Client: The target is a bacterial CSD domain-containing protein: MATQSGTVKWFNAERGFGFVVPDDDGADLLVERVDLLEQRDDRLLRQGRRVDFEVVVGAKGPQARRVRRPVDSLDGECFG

The starting antibody Fv, numbered sequentially along each chain, is: VH: QITLKESGPTLVKPTQTLTLTCTFSGFSLDEIIVGVSWIRQPPGKALEWLASILPNDYKGYNPSLKSRLTVTKDTSKNQVVLTMTNMDPVDTATYYCARIEYEGFDYWGQGTLVTVSS VL: DIQMTQSPSSLSTSVGDRVTITCRASQDIDSYLAWYQQKPGKAPKLLIYDADKLQSGVASRFSGSGSGTDFTFTISSLQPEDVATYFCQQYYIVPVTFGQGTKLEIK

A model of the two together, with the target as the first chain:
Amino acid sequence: MATQSGTVKWFNAERGFGFVVPDDDGADLLVERVDLLEQRDDRLLRQGRRVDFEVVVGAKGPQARRVRRPVDSLDGECFG
Amino acid sequence: QITLKESGPTLVKPTQTLTLTCTFSGFSLDEIIVGVSWIRQPPGKALEWLASILPNDYKGYNPSLKSRLTVTKDTSKNQVVLTMTNMDPVDTATYYCARIEYEGFDYWGQGTLVTVSS
Amino acid sequence: DIQMTQSPSSLSTSVGDRVTITCRASQDIDSYLAWYQQKPGKAPKLLIYDADKLQSGVASRFSGSGSGTDFTFTISSLQPEDVATYFCQQYYIVPVTFGQGTKLEIK
């Protein structure tokens, strides 16, 4: 699966899901807590953050899986 | 209380079209991550996922059966309908509808056995 | 398609014993794995999701572990009501697929 990039639209930490806007002008992609590469790093998914992911078609349609910081992201840019 | 129930014919002849209805309560298909799926189980064999439908009208189908399957919903009636064309005796199975919210099928109907024979 | 292979296919053990069932995926599915219990004539019941998370209302003697391709389901102390067939299921990618099941009996 090829790595893609996009921008977090929003993520609701209490409900454990949100959406990513892919760079390729595709439809918004569902992201769930299990889709985070580091599942406890909810700070990764604040609105407007850049993320890398793979698009995988699950039972609920296309989802952003293995969601992670971009390769060259700056450490310490998280808000807790 | 969340419940789902399958209804439809229990006996069909080969080549006929099967139509099954899932009627559910205790949740609605207006929440963007809650869907309904159809899963079948041939006697003594593994479960096989058939289709899913979500509030945003996303429809997923098992690729091996996609040409034979149609899933639709009526949100106002809390119903999901599965249609499967060109039935064959190998399609004899118990057919379930189930809710999918996060990652698993957390609530299931009791299932309905559909027998396909001439 | 991702093939799910369970081991053993059947198991007979005593009340109070620890039960271990394994599930292997044909490719990496991260933690996208569920475990179900199915009694004869009944629908499956979800026990474990995301490989190791206990579904609400499920007894704490049930647990799961693993990630990637190798997963384990455990009953810490077998009870008479646990006689059933147990299935693993991946939901990483469609088609979602199920293991063939492990039939658990009490000797």
């Amino acid at each position: 699966m090829a790595t893609q990039s996009g921008t977090v639209k929003w993520f609701n930490a209490e409900r454990g899901f949100g959406f990513v806007v892919p760079d390729d002008d595709g439809a918004d992609l569902l992201v769930e807590r299990v889709d985070l590469l580091e599942q406890r790093d909810d700070r990764l998914l604040r609105q407007g953050r850049r993320v890398d992911f793979e698009v995988v078609v699950g039972a609920k349609g296309p989802q952003a899986r293995r969601v992670r910081r971009p390769v060259d992201s700056l450490d310490g840019e998280c808000f807790g | 209380q969340i419940t789902l129930k399958e209804s439809g014919p229990t006996l069909v002849k080969p080549t006929q079209t099967l139509t099954l209805t899932c009627t559910f309560s205790g949740f609605s298909l207006d929440e963007i991550i809650v869907g309904v799926s159809w899963i079948r189980q041939p006697p003594g064999k593994a479960l096989e996922w058939l289709a899913s439908i979500l509030p945003n009208d996303y429809k997923g189908y098992n690729p091996s059966l996609k040409s034979r399957l149609t899933v639709t919903k009526d949100t106002s009636k809390n119903q999901v309908v599965l249609t499967m064309t060109n039935m064959d005796p190998v399609d004899t199975a118990t057919y379930y509808c189930a809710r999918i919210e996060y990652e698993g099928f957390d609530y299931w109907g009791q299932g309905t056995l559909v027998t396909v024979s001439s | 398609d991702i093939q799910m292979t369970q081991s053993p296919s059947s198991l007979s053990t005593s009340v109070g014993d620890r039960v271990t069932i394994t599930c292997r995926a044909s490719q990496d599915i991260d933690s996208y794995l569920a475990w179900y219990q199915q009694k004869p004539g009944k629908a499956p019941k979800l026990l474990i999701y995301d490989a190791d998370k206990l579904q609400s209302g499920v007894a704490s003697r049930f647990s799961g572990s693993g990630s990637g391709t190798d997963f384990t389901f455990t009953i810490s102390s077998l009870q008479p009501e646990d006689v059933a067939t147990y299935f693993c299921q991946q939901y990483y990618i469609v088609p979602v697929t199920f293991g063939q099941g492990t039939k658990l009996e009490i000797k």

Consultant: Every structure and outcome here is a model's prediction, not an experimental result.

Client: Which binds more strongly, VH L54Q + VL S31Q or the starting sequence?

Consultant: The start is predicted to, so it remains the parent sequence. VH L54 rests against target K60, whereas glutamine hydrogen-bonds to its backbone. VL Q31 only grazes target Q39, and polar contacts with target R15 disappear, possibly outweighing the new bond.

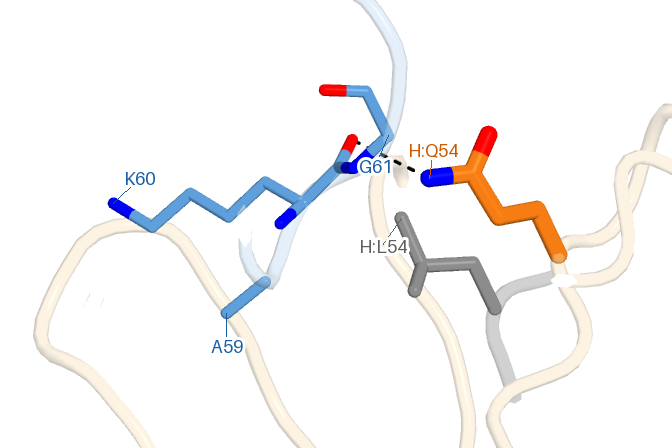
VH L54Q beside target A59, K60 and G61, with the old side chain gray, the new orange and the target blue. In every panel, a dashed line is a polar contact in that particular model; the text counts only contacts that most of the models share.

Client: Does VL D28S + VL D50S retain less affinity than the parent sequence?

Consultant: No, predicted affinity is about the same. VL D28 loses its salt bridge to target R66, and VL D50 its contact with target V34. Both seem dispensable, though new hydrogen bonds from VL Y32 may compensate. The parent sequence stays.

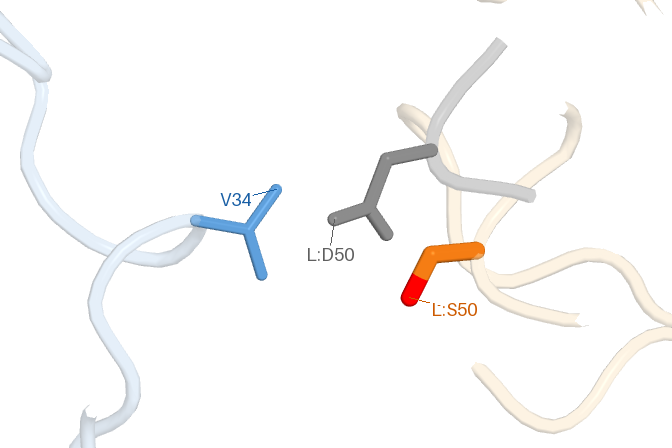
VL D50S beside target V34.

Client: In what direction, if any, would VH L54F + VH Y102L move binding?

Consultant: Computed binding stays put, and neither is kept. Phenylalanine still lies against target K60. Leucine trades target R15 for F17 and E32 while keeping the backbone hydrogen bond to K60, plausibly an even exchange.

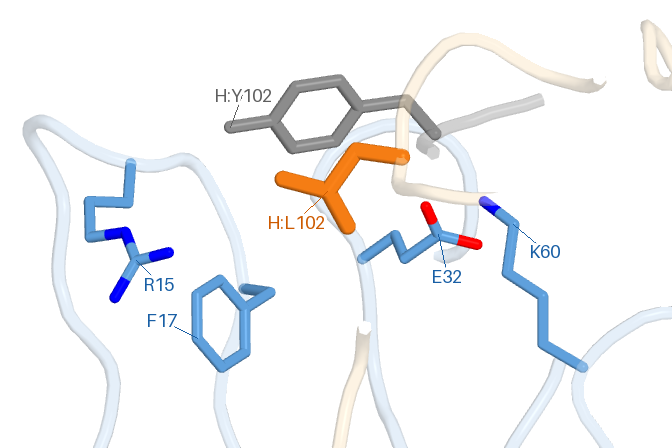
VH Y102L among target R15, F17, E32 and K60.

Client: Does VH E31T + VH I33E + VH E101Y raise, lower or preserve binding?

Consultant: It lowers predicted binding sharply. Both original glutamates pair with target R15, and VH I33 covers target F17 and L30. Removing salt bridges while putting charge on a hydrophobic patch could be costly, but the mutant cannot be placed reliably.

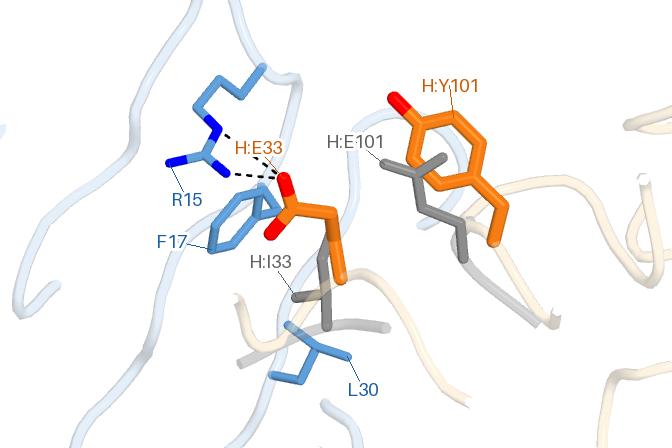
VH I33E + VH E101Y near target R15, F17 and L30.

Client: How does VH L54W + VH E101Y rank against the parent sequence?

Consultant: The parent sequence is predicted to bind far more strongly. The replaced residues contact target K60 and R15; where their replacements sit is uncertain. VH E101Y features in both steep drops, making it a suspect, though never in isolation.

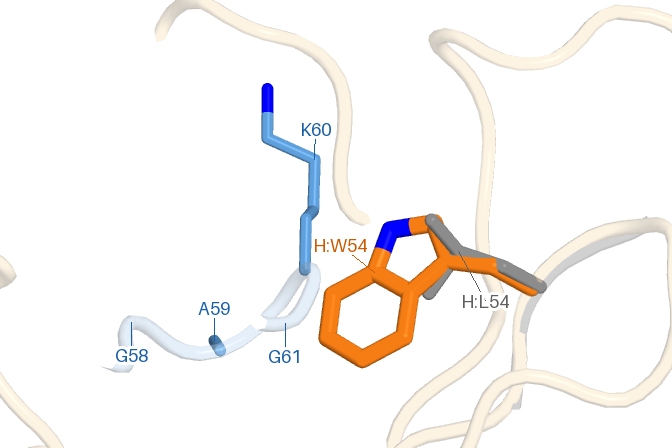
VH L54W, overlaid on the earlier pose, beside target G58 through G61.

Client: Does VH Y102N + VL D30S + VL I93R lose affinity?

Consultant: No, modelled affinity is similar, and the parent sequence stands. Asparagine gives up target R15, serine exchanges target R66 for M1, and arginine moves from target V56 to V57 and the V55 backbone. The antibody shifts, and new contacts with target A59 and K60 may offset the losses.

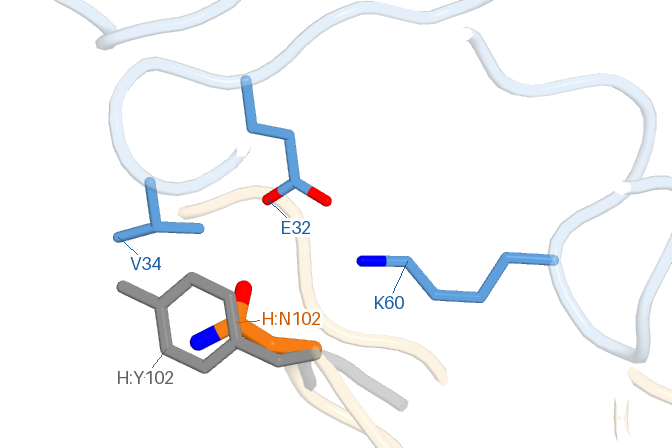
VH Y102N near target E32, V34 and K60, with the old binder overlaid on the new pose.

Client: Which way, if any, does VL S31I + VL Y91G move binding?

Consultant: Upward in the prediction, so this becomes the parent sequence. Isoleucine gives target V34 a hydrophobic partner where serine has no lasting contact. Glycine keeps the backbone hydrogen bond to target R65, and removing the ring may let VH E103 form its new salt bridge there. Either substitution could be responsible.

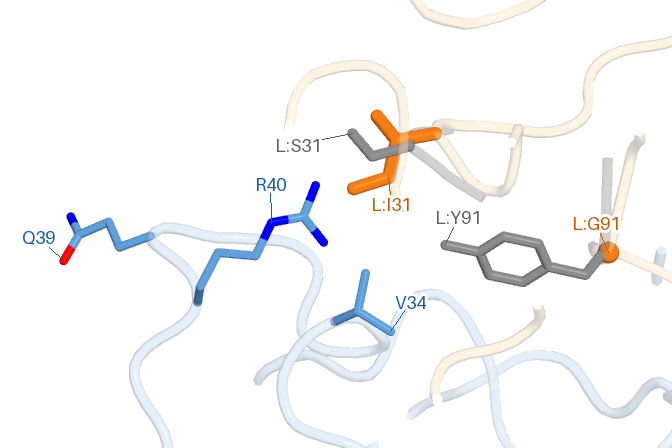
VL S31I + VL Y91G with target V34, Q39 and R40.

Client: Does VH E103D + VL V96I strengthen, weaken or preserve binding?

Consultant: It strengthens predicted binding, and both carry forward. The shorter aspartate keeps the salt bridge to target R65 but releases K60 and Q63. In CDR-L3, isoleucine settles against target A59, which valine hardly reaches, so a snugger fit may contribute.

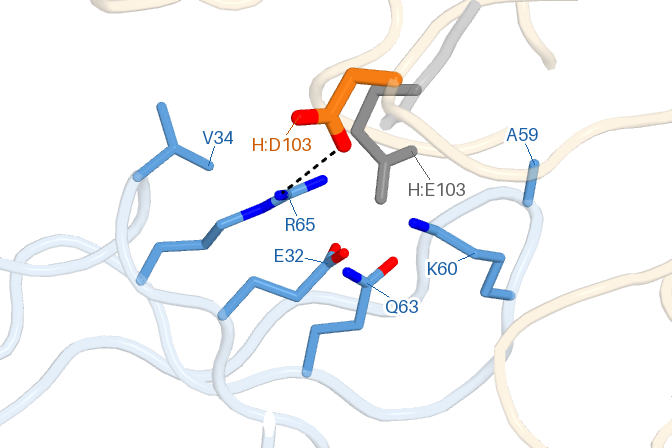
VH E103D near target E32, K60, Q63 and R65.

Client: Does VH E101D + VH Y102L hold less affinity than the parent sequence?

Consultant: Yes, less is predicted. Within CDR-H3, the backbone hydrogen bond to target K60 passes from VH Y102 to VH D101, and leucine meets target F17 and E32. These contacts don't explain the decline, especially as an earlier mutant tolerates this leucine.

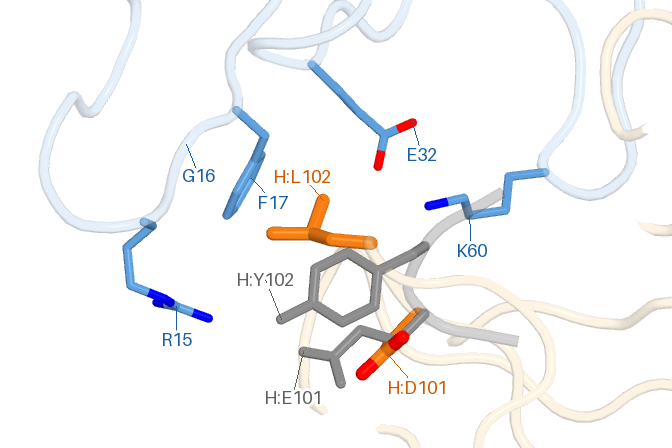
VH E101D + VH Y102L near target R15, F17, E32 and K60.

Client: Where does VH P55W + VH E101D + VL D30S take binding?

Consultant: Computed binding goes up, and all three join the parent sequence. Tryptophan in CDR-H2 reaches target F19, which proline does not. VH position 101 still only skims target K60, and serine forfeits the salt bridge to target R66. Aromatic packing may drive the gain, though VH Y102 also picks up target F17 and E32, and no mutant separates these effects.

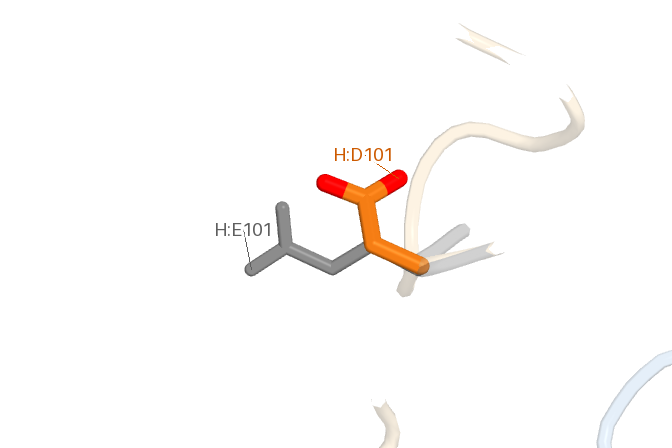
VH E101D, with the old binder overlaid on the new pose and no target residue close enough to draw.

Client: Which binds better, VL Y32E + VL V94Y or the parent sequence?

Consultant: The parent sequence, by prediction. VL Y32 hydrogen-bonds to target E32, D35 and Q63. Glutamate replaces that network with salt bridges to target K60 and R65, but sits near the like-charged target E32. That probably outweighs VL Y94's added contacts with target G58 and A59.

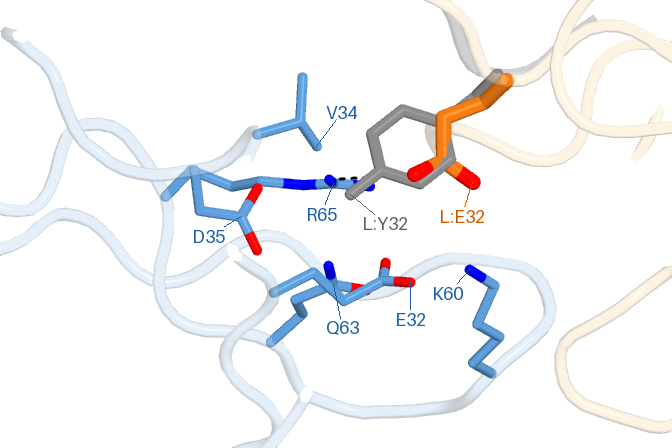
VL Y32E among target E32, D35, K60, Q63 and R65.

Client: Is affinity lower with VL Y32E + VL Y92M?

Consultant: Yes, modelled affinity falls. Glutamate makes the same trade, while methionine stays against target R65 without tyrosine's backbone hydrogen bond. The shared substitution suggests that salt bridges cannot replace VL Y32.

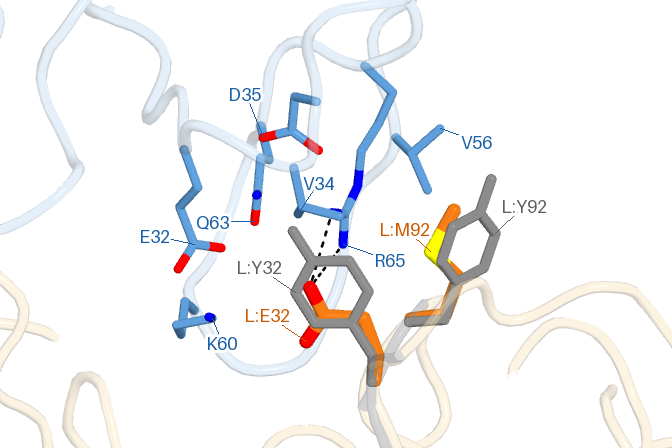
VL Y32E + VL Y92M near target E32, V56, K60 and R65.

Client: In what direction would VH I33G + VL I31N + VL G91S move binding?

Consultant: Steeply downward, in the prediction. Glycine abandons isoleucine's contacts with target F17, F19 and L30. VL N31 still touches target V34, and VL S91 keeps the backbone bond to target A59, so the uncovered hydrophobic patch is the likeliest cause.

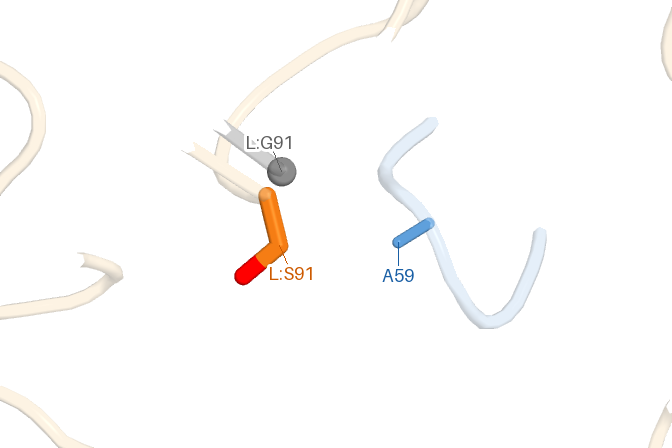
VL G91S beside target A59.

Client: Does VH I33N + VL G91S raise, lower or maintain binding?

Consultant: It greatly lowers expected binding. Asparagine hydrogen-bonds to target E32 and K60 but loses F19, and its amide probably suits this oily surface poorly. Serine loses the backbone bond to target A59 here and appears in both weakened mutants, so it may share the blame.

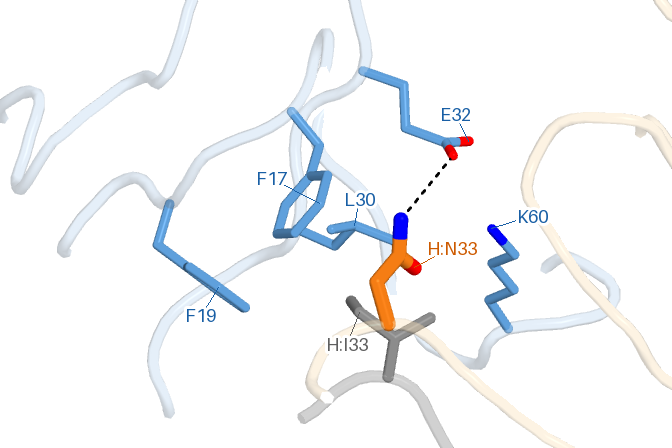
VH I33N among target F17, F19, L30, E32 and K60.

Client: Rank VH G35F + VL Y32D + VL Y92F against the parent sequence.

Consultant: The parent sequence has much stronger predicted binding. Aspartate loses VL Y32's network and merely brushes target R65, while VL F92 preserves tyrosine's contacts. VH F35 adds bulk against target A59 and K60, where glycine makes no stable contact. The lost network probably matters, and crowding might too.

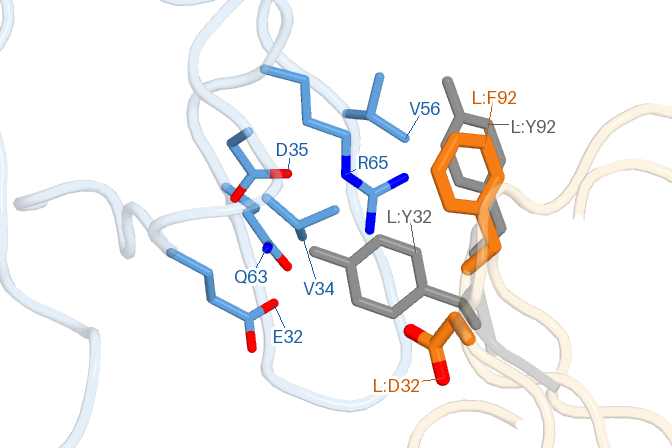
VL Y32D + VL Y92F near target E32, D35, Q63 and R65.

Client: Does VH I33E + VL I93E retain less affinity?

Consultant: Yes, computed affinity drops. VL E93 keeps isoleucine's contact with target V56, but VH E33 loses target F17 and brings charge beside F19 and L30, again suggesting that this patch prefers a nonpolar partner.

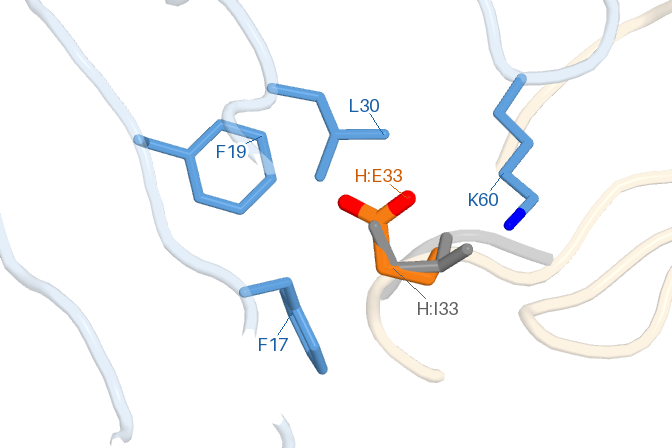
VH I33E beside target F17, F19, L30 and K60.

Client: Which way does binding go with VL I31N + VL Y92R?

Consultant: Downward, as modelled. Both positions keep their contacts, but asparagine offers target V34 a polar neighbor, and arginine puts positive charge beside target R65. Either mismatch could account for it.

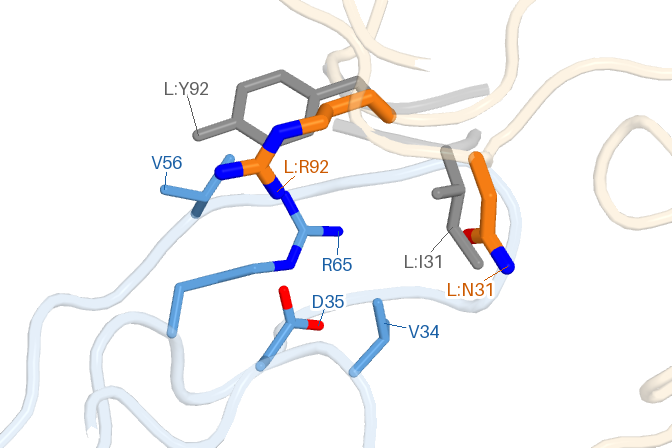
VL I31N + VL Y92R near target V34, D35, V56 and R65.

Client: Which design is best overall?

Consultant: The one carrying VH P55W + VH E101D + VH E103D + VL D30S + VL S31I + VL Y91G + VL V96I. It has a confidently modelled interface and is predicted to bind far better than the start: VH: QITLKESGPTLVKPTQTLTLTCTFSGFSLDEIIVGVSWIRQPPGKALEWLASILWNDYKGYNPSLKSRLTVTKDTSKNQVVLTMTNMDPVDTATYYCARIDYDGFDYWGQGTLVTVSS VL: DIQMTQSPSSLSTSVGDRVTITCRASQDISIYLAWYQQKPGKAPKLLIYDADKLQSGVASRFSGSGSGTDFTFTISSLQPEDVATYFCQQGYIVPITFGQGTKLEIK

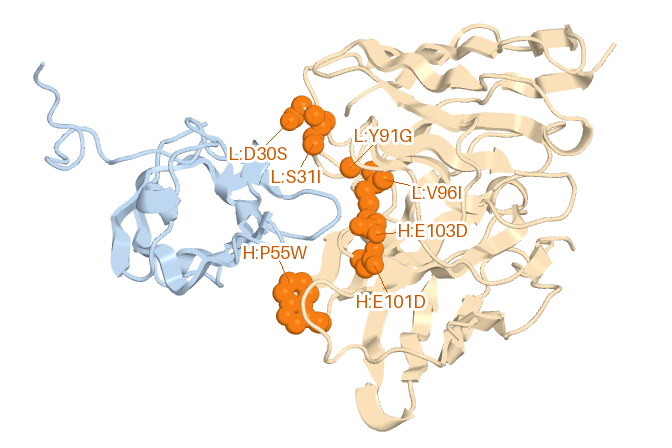
The final complex, with the target pale blue, the binder pale orange and side chains that differ from the start as orange spheres.

Client: What does this target want from a binder?

Consultant: The predictions favor hydrophobic cover for target W10, F17, F19 and L30, supplied by VH I32, I33 and W55. They favor tyrosine at VL 32, packing while hydrogen-bonding to target E32, D35 and Q63, with nonpolar VL I31 on target V34 and aromatic VL Y92 against target R65. Along target V57 to A59, the preferred design uses backbone hydrogen bonds from VL V94 and the small VL G91, plus aliphatic packing from VL I96. Salt bridges to target R66 appear optional.

Because the substitutions come in groups, individual preferences are inferences. Still, the predictions argue against glycine, polar or charged residues at VH 33, acids at VL 32 and positive charge beside target R65, and more tentatively against tyrosine at VH 101 and serine at VL 91.